A binder for this site on the Htaa domain-containing protein from Actinomycetes faces a mixed chemical problem. The surface, built mostly from loops, displays leucines and phenylalanines that favor burial, interspersed with asparagines, glutamates and backbone groups that need hydrogen-bond partners once water is displaced. All structures and outcomes here come from computation and are plausible predictions that no experiment has checked.

Target sequence: MSATEPLLGLRWGIKATFLTYIARMPDGQGSVSGGAQPAENDEFVFEPDPSAAVPEGVDGFWAFRGDVRFQGHFGLLYVRIADPHVVLRGTEAELNVVEPFESETKPRIPLVRFTPRPGAAPPGLQTWEAADVRLLAEGAGLFNNVYSVGEPFEPLSITLPATSQTG

Starting nanobody (VHH): QVQLVESGGGLVQAGGSLRLSCAASGFTVNNHATGWYRQAPGKQRELVAAIIALGMTNYADFVKGRFTISRGNAKNTVYLQMNSLSVEDTAVYYCATALFSKDGEIYTTYWGQGTQVTVSS

Predicted structure:
Amino acid sequence: MSATEPLLGLRWGIKATFLTYIARMPDGQGSVSGGAQPAENDEFVFEPDPSAAVPEGVDGFWAFRGDVRFQGHFGLLYVRIADPHVVLRGTEAELNVVEPFESETKPRIPLVRFTPRPGAAPPGLQTWEAADVRLLAEGAGLFNNVYSVGEPFEPLSITLPATSQTG
Amino acid sequence: QVQLVESGGGLVQAGGSLRLSCAASGFTVNNHATGWYRQAPGKQRELVAAIIALGMTNYADFVKGRFTISRGNAKNTVYLQMNSLSVEDTAVYYCATALFSKDGEIYTTYWGQGTQVTVSS
């Protein structure tokens, strides 16, 4: 794979001001694992997860896996962005993540909303992009209300193999 | 002004239970992360349990299901129910919160004064 080809999956910087804040804290820590990897420009790539169950009643669904964690303030500041799923209803997508702590139910937290648009892609791939990514109410609570509902988050893109029509 | 006041500590026999309270003022416990920490003499302060604004909870591995963190909105208080106590749980227990200061653009950790828990064999 040449260095110029995009990685498959969800590419997202999450929230640059938050990442800067974590990096400046004396006890700030981060980790990336489970199918996520760091990328250029302080972004992360979450790999595609073809095994995820498709929710009922949706117009589109993209699933990713990977686990990005940030912590500080003796563990009081803890944010986990893990296994993002993107659910499309009409033209609006919701990105949701697994709850931040281990539990048997593993509920998902609606994090951000956006309108995906087709992007340019190399032959054999398809890309969706969103420039206007906005924090949802439950996502604000995940960040302990540091950011308000509707706060702009970083743009994101999704790159996947192009779908074959022959099945 | 942000204040955290712990209560409920004391002397208890091994196998017994205690309920710690952290009364908060100057902020709303439901809107922020709050945690319980402990420090035994000569040891570093360590996380016991945390509850975030969404209400989800996290526990240190040594808790092993024995402790439960919760909060009461009407009293603006965070609790730690401690069951099946052992001598290794003897420590000063502190509650803490981290609040964002817009003037300094930093999170500041606020600590209570602590409450002593002593578990006798």

Residues are numbered sequentially along each chain, not by an antibody scheme. At the start, the binder's CDR2 (I52, A53, L54, M56, N58) lies against the target around F101, I109, L142 and N144. Its CDR3 (A98, Y107, T109) meets target Y21, H73, L76 and L77. Framework residues Y37 and W111 cover target F74, and N31 in CDR1 makes a backbone hydrogen bond to target N145. Every mutation is made in the binder, on the running best.

## Round 1: A53Q

Q: What happens when A53Q puts a longer, polar side chain in CDR2?

A: Predicted binding is reduced. The alanine sits against target G141 and N144, with a backbone hydrogen bond to N144, whereas the glutamine variant cannot be placed reliably. Space here is probably limited, and A53 stays.

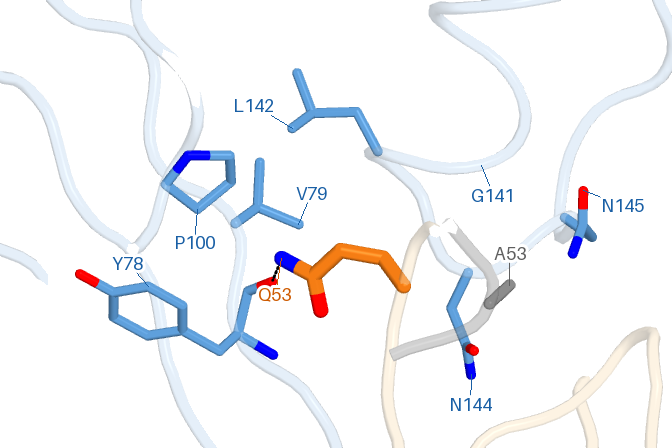
A53Q near target G141, N144 and N145, with the old side chain gray, the new one orange and target residues blue. Here and below, any dashes link polar atoms that lie close in one sampled model; some don't hold up in repeat predictions, and the text doesn't count them.

## Round 2: T109V

Q: How does T109V, which trades a CDR3 hydroxyl for a methyl, fare?

A: It is inferior by the score and is dropped. Valine still touches target H73 but cannot make threonine's hydrogen bond to it. Binder Y37 gains bonds to the backbone of target H73 and L76, while binder L54 loses target E138. The hydroxyl seems to supply something that shape alone does not.

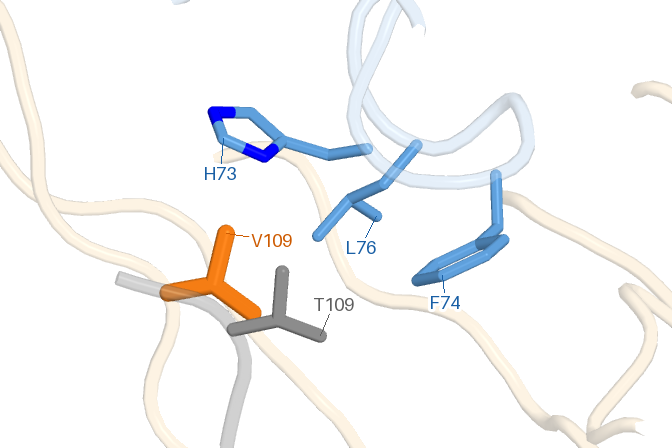
T109V beside target H73, F74 and L76.

## Round 3: A53H

Q: What does the imidazole ring of A53H do?

A: It is predicted to diminish binding greatly. Alanine's close fit against target G141 and N144 gives way to a complex too uncertain to interpret. Crowding is again a reasonable inference, and the starting design remains the running best.

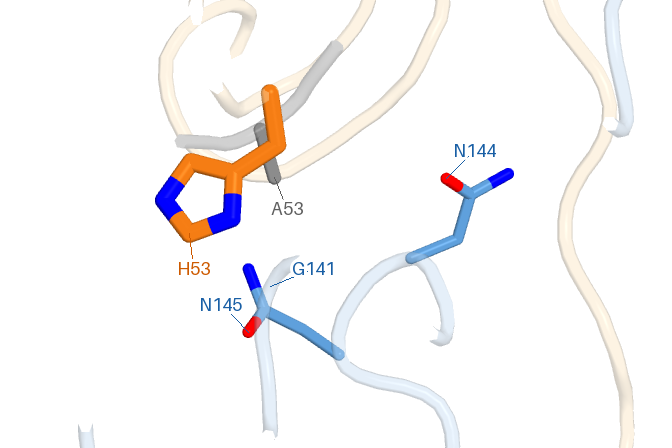
A53H with target G141, N144 and N145.

## Round 4: N58D

Q: What follows when N58D adds a negative charge to CDR2?

A: Predicted affinity decreases, so N58 is retained. Both side chains rest on target F101, but with aspartate, binder A53 loses its contact and hydrogen bond with target N144. A carboxylate is costly to strip of water and may sit poorly against a nonpolar ring.

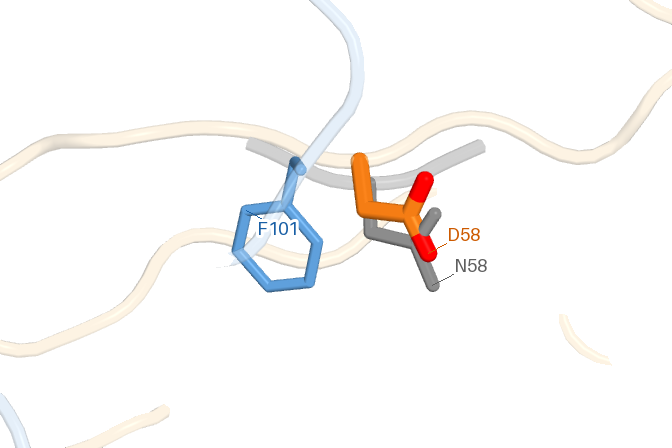
N58D next to target F101.

## Round 5: A98L

Q: How does the larger hydrophobic side chain of A98L play out in CDR3?

A: It is predicted to boost binding. Alanine contacts target H73 and L76; leucine keeps both and also reaches L77. Burying more of this leucine pair plausibly outweighs the loss of binder A53's backbone bond to target N144. A98L joins the running best.

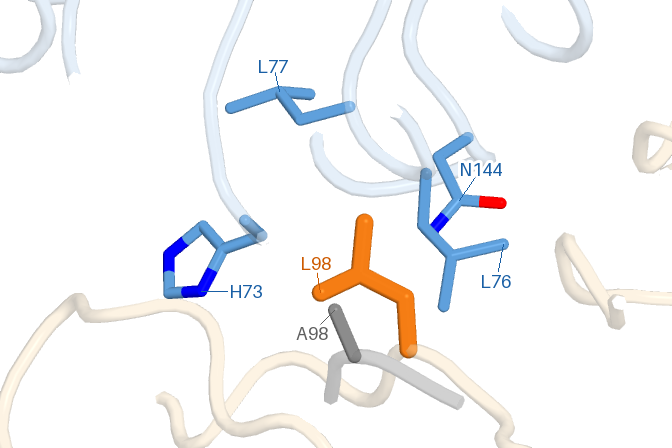
A98L among target H73, L76, L77 and N144.

## Round 6: I52T

Q: What comes of I52T, a smaller and more polar residue in CDR2?

A: Predicted binding is reduced, and I52 stays. Isoleucine leans on target F101, while threonine finds no lasting partner. Nearby binder L54 also loses target I109 and E138, suggesting that isoleucine helps seat the loop.

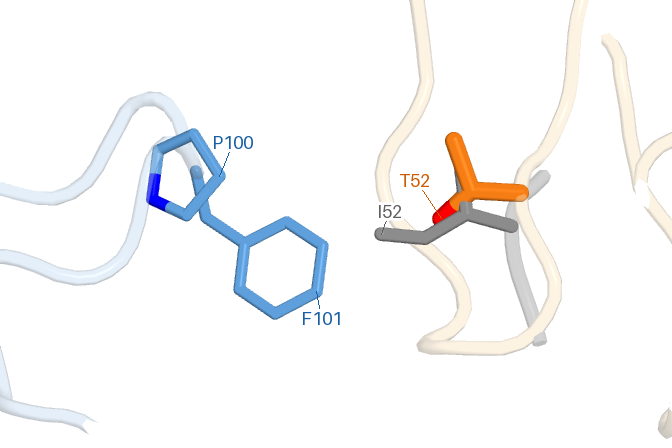
I52T facing target P100 and F101.

## Round 7: Y107L

Q: What is the effect of replacing a CDR3 aromatic ring through Y107L?

A: Predicted binding is essentially unchanged. Leucine keeps the backbone hydrogen bonds to target Y21 and H73 and most of the packing. It gives up tyrosine's contact with target N144 and bond to the F143 backbone, and binder I106 leaves target Y21. These interactions appear to add little overall. The running best keeps Y107.

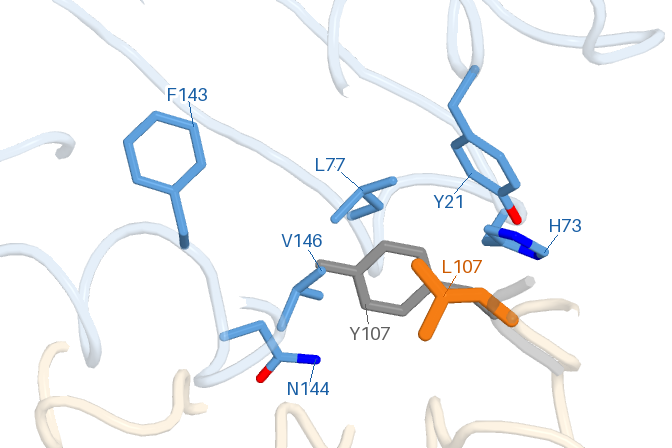
Y107L with target Y21, H73, F143 and N144.

## Round 8: A53Y

Q: How does the design respond to A53Y?

A: The variant is inferior by the score and is set aside. In the running best, alanine only grazes target G141, N144 and N145. Tyrosine reaches target P100 and L142, but binder L54 loses target E138, and binder M56 loses target E99 and I109. The ring apparently makes its contacts at its neighbors' expense.

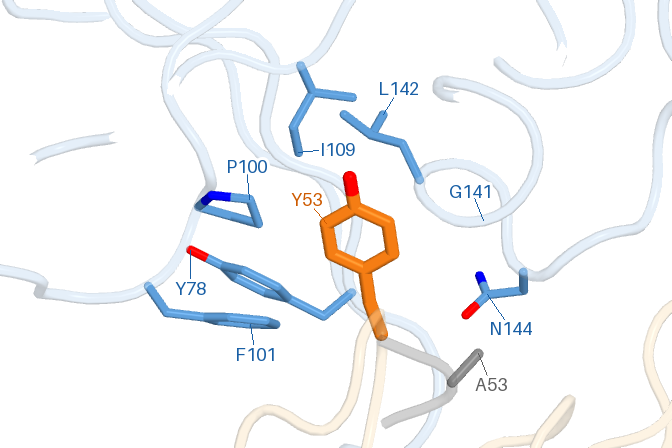
A53Y near target P100, G141 and L142, with the old binder laid onto the new pose.

## Round 9: Y107P

Q: What happens when Y107P removes both the aromatic ring and the backbone NH?

A: Predicted affinity stays about level. Proline touches only target Y21, losing all of tyrosine's hydrogen bonds, while binder A53 regains its backbone bond to target N144. The contacts do not readily explain why so much loss costs so little. The mutation is not carried forward.

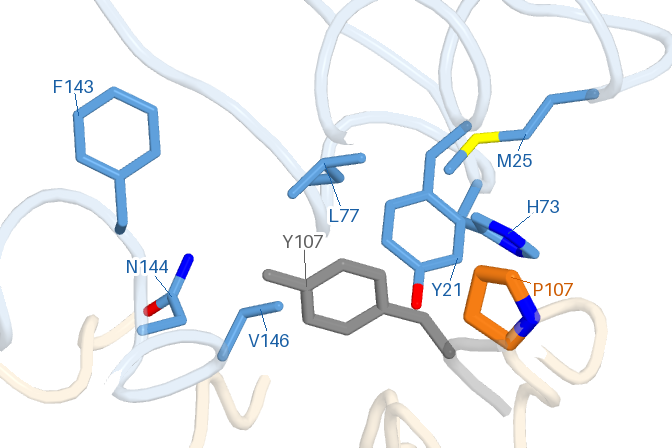
Y107P beside target Y21, H73, L77 and V146.

## Round 10: A33T

Q: What does A33T, adding a hydroxyl and a methyl in CDR1, change?

A: Predicted binding is improved, and A33T is kept. Alanine scarcely reaches target L76 and N144. Threonine settles against L76 and hydrogen-bonds to N144 through both side chain and backbone, although binder T109 loses contact with target F74. Its dual character seems to suit a spot between a leucine and an asparagine.

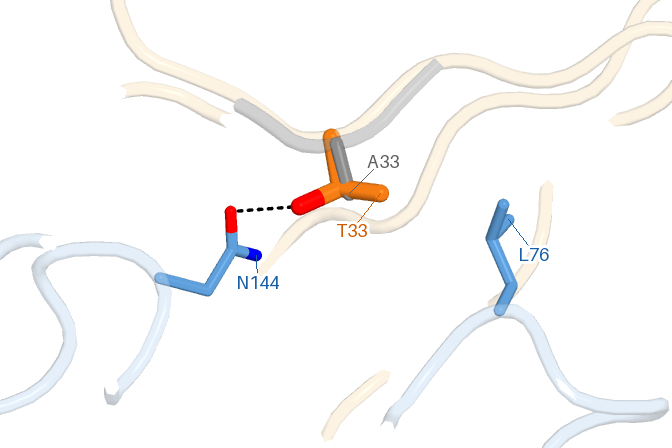
A33T with target L76 and N144.

## Round 11: L54R

Q: How does L54R, a positive charge near the target's glutamates, turn out?

A: Predicted affinity decreases sharply. Leucine lies against target E138, G141 and L142. Arginine instead forms a salt bridge with target E99, touches I109 and bonds to the E138 backbone. These gains probably cannot repay the lost nonpolar fit on the helix, and L54 remains.

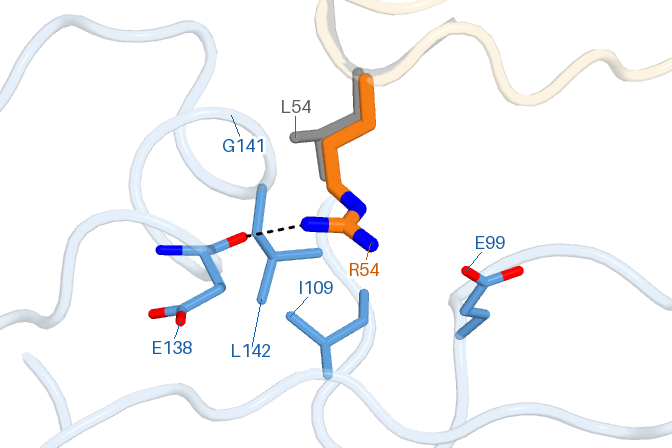
L54R among target E99, I109, E138, G141 and L142.

## Round 12: I106Q

Q: What results when I106Q makes a CDR3 position polar?

A: The score hardly moves. Glutamine contacts target Y21 as isoleucine does, while binder Y107 loses its bond to the backbone of target F143. This position seems not to require a hydrophobic residue. The running best keeps I106.

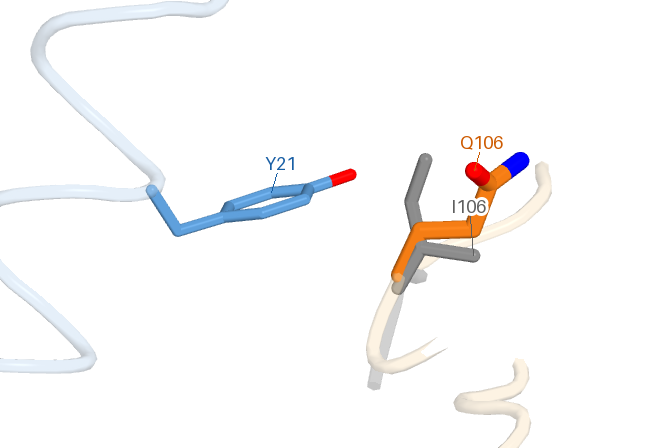
I106Q next to target Y21.

## Round 13: A96F

Q: What does the phenyl ring of A96F do at the base of CDR3?

A: Predicted binding is greatly reduced, and the mutation is discarded. Alanine only brushes target L76, and with phenylalanine no dependable binding arrangement emerges. The ring may crowd the interface or the nanobody itself; light contact need not mean spare room.

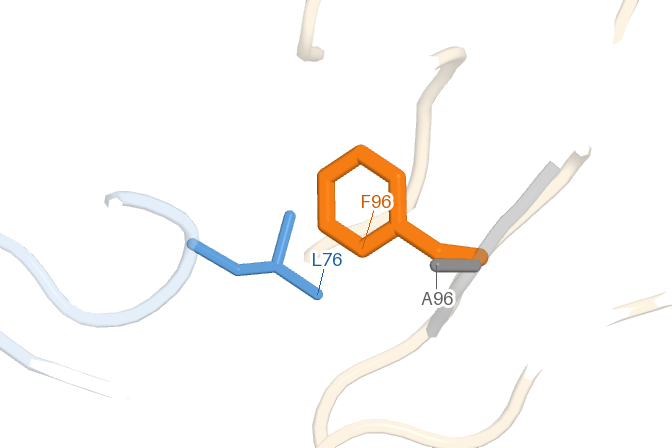
A96F near target L76, with the variant laid onto the earlier design's pose.

## Round 14: I106W

Q: How does the broad indole of I106W fare?

A: Predicted binding is about the same, so I106 stays. Isoleucine touches target Y21 alone, while tryptophan spreads over T17, F18, Y21, V146 and Y147. The contacts leave unexplained why this wider footprint brings no benefit, though the glutamine result also suggests a tolerant position.

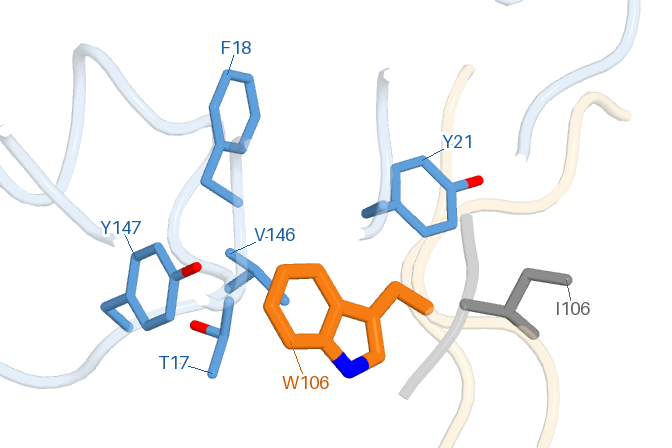
I106W with target T17, F18, Y21, V146 and Y147.

## Round 15: Y107Q

Q: What follows when Y107Q exchanges the ring for a flexible amide?

A: Predicted affinity increases, and Y107Q enters the running best. Glutamine keeps the backbone bonds to target Y21 and H73 and the contact with V146. It sheds tyrosine's other packing and its bond to target F143, and hydrogen-bonds to N144 instead. Binder F100 gains target N145, while binder I106 loses target Y21. Since leucine and proline make little difference here, the amide's bond is a likelier cause than removal of the ring.

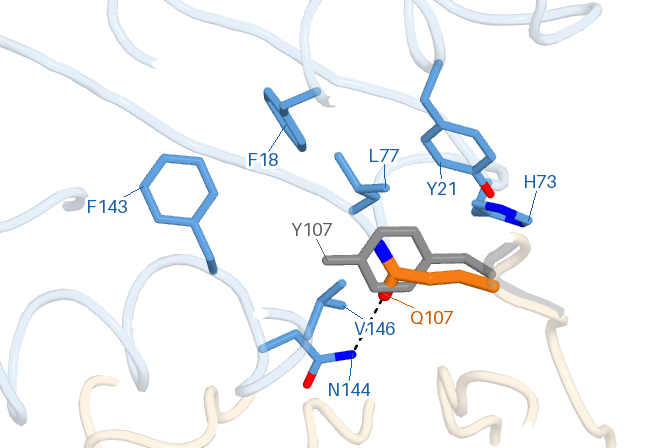
Y107Q among target Y21, H73, F143, N144 and V146.

## Round 16: A53Y

Q: How does A53Y behave with A33T and Y107Q now present?

A: It is far inferior by the score, and A53 is retained. Alanine lightly touches target G141 and N145, and this time the tyrosine variant has no trustworthy placement. The added bonds to target N144 may leave less freedom to shift around a bulky residue.

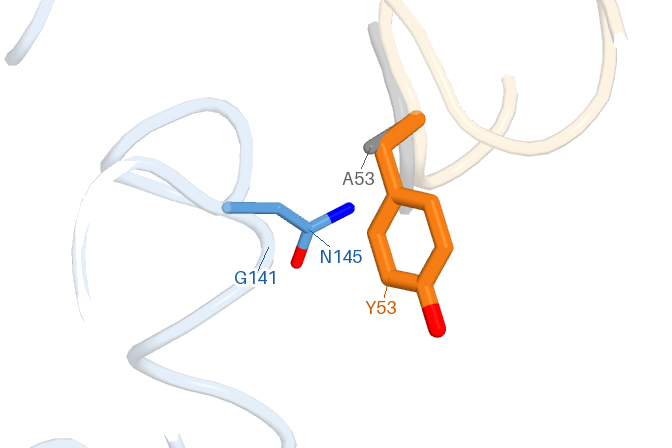
A53Y beside target G141 and N145.

## Round 17: I52V

Q: What is the effect of trimming one carbon with I52V?

A: The mutation is predicted to diminish binding severely and is dropped. Valine still meets target F101, but binder M56 loses target I109. As with threonine, shortening this residue disturbs a CDR2 neighbor, though that hardly accounts for the size of the drop.

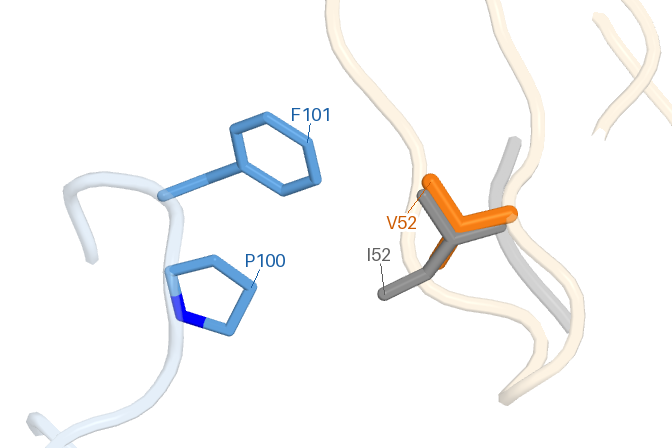
I52V facing target P100 and F101.

## Round 18: N58Y

Q: What happens when N58Y brings an aromatic ring to CDR2?

A: Predicted affinity is roughly unchanged, and N58 stays. Tyrosine rests on target F101, as asparagine does. Taken with the aspartate result, this suggests that negative charge matters more here than size.

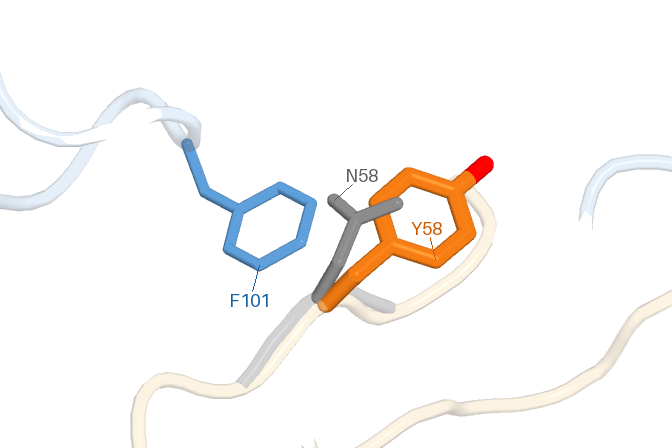
N58Y next to target F101.

## What the target wants

The overall best design carries A33T/A98L/Y107Q. It is far superior to the start by the score, and its interface is modelled with confidence.

Final sequence: QVQLVESGGGLVQAGGSLRLSCAASGFTVNNHTTGWYRQAPGKQRELVAAIIALGMTNYADFVKGRFTISRGNAKNTVYLQMNSLSVEDTAVYYCATLLFSKDGEIQTTYWGQGTQVTVSS

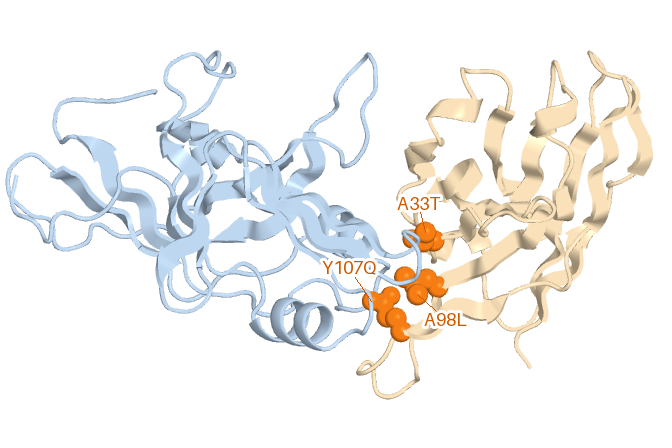
The whole final complex, with the target pale blue, the binder pale orange and the side chains that differ from the start as orange spheres.

The predictions favor a binder that covers the target's nonpolar patches and supplies hydrogen bonds beside them. Binder L98 offers an aliphatic side chain to target L76 and L77, while framework Y37 and W111, never varied, cover target F74. Neutral polar side chains at binder T33 and Q107 engage target N144, and the hydroxyl of binder T109 serves target H73. In CDR2, the preference is for isoleucine at 52 against target F101, a small residue at 53, and leucine at 54 against the target helix, with M56 contacting the neighboring surface.

The predictions disfavor bulk at binder positions 53 and 96, shorter side chains at 52, arginine at 54, aspartate at 58 and loss of the hydroxyl at 109. Position 106 tolerates both polar and aromatic replacements, and extra contacts there bring no predicted gain.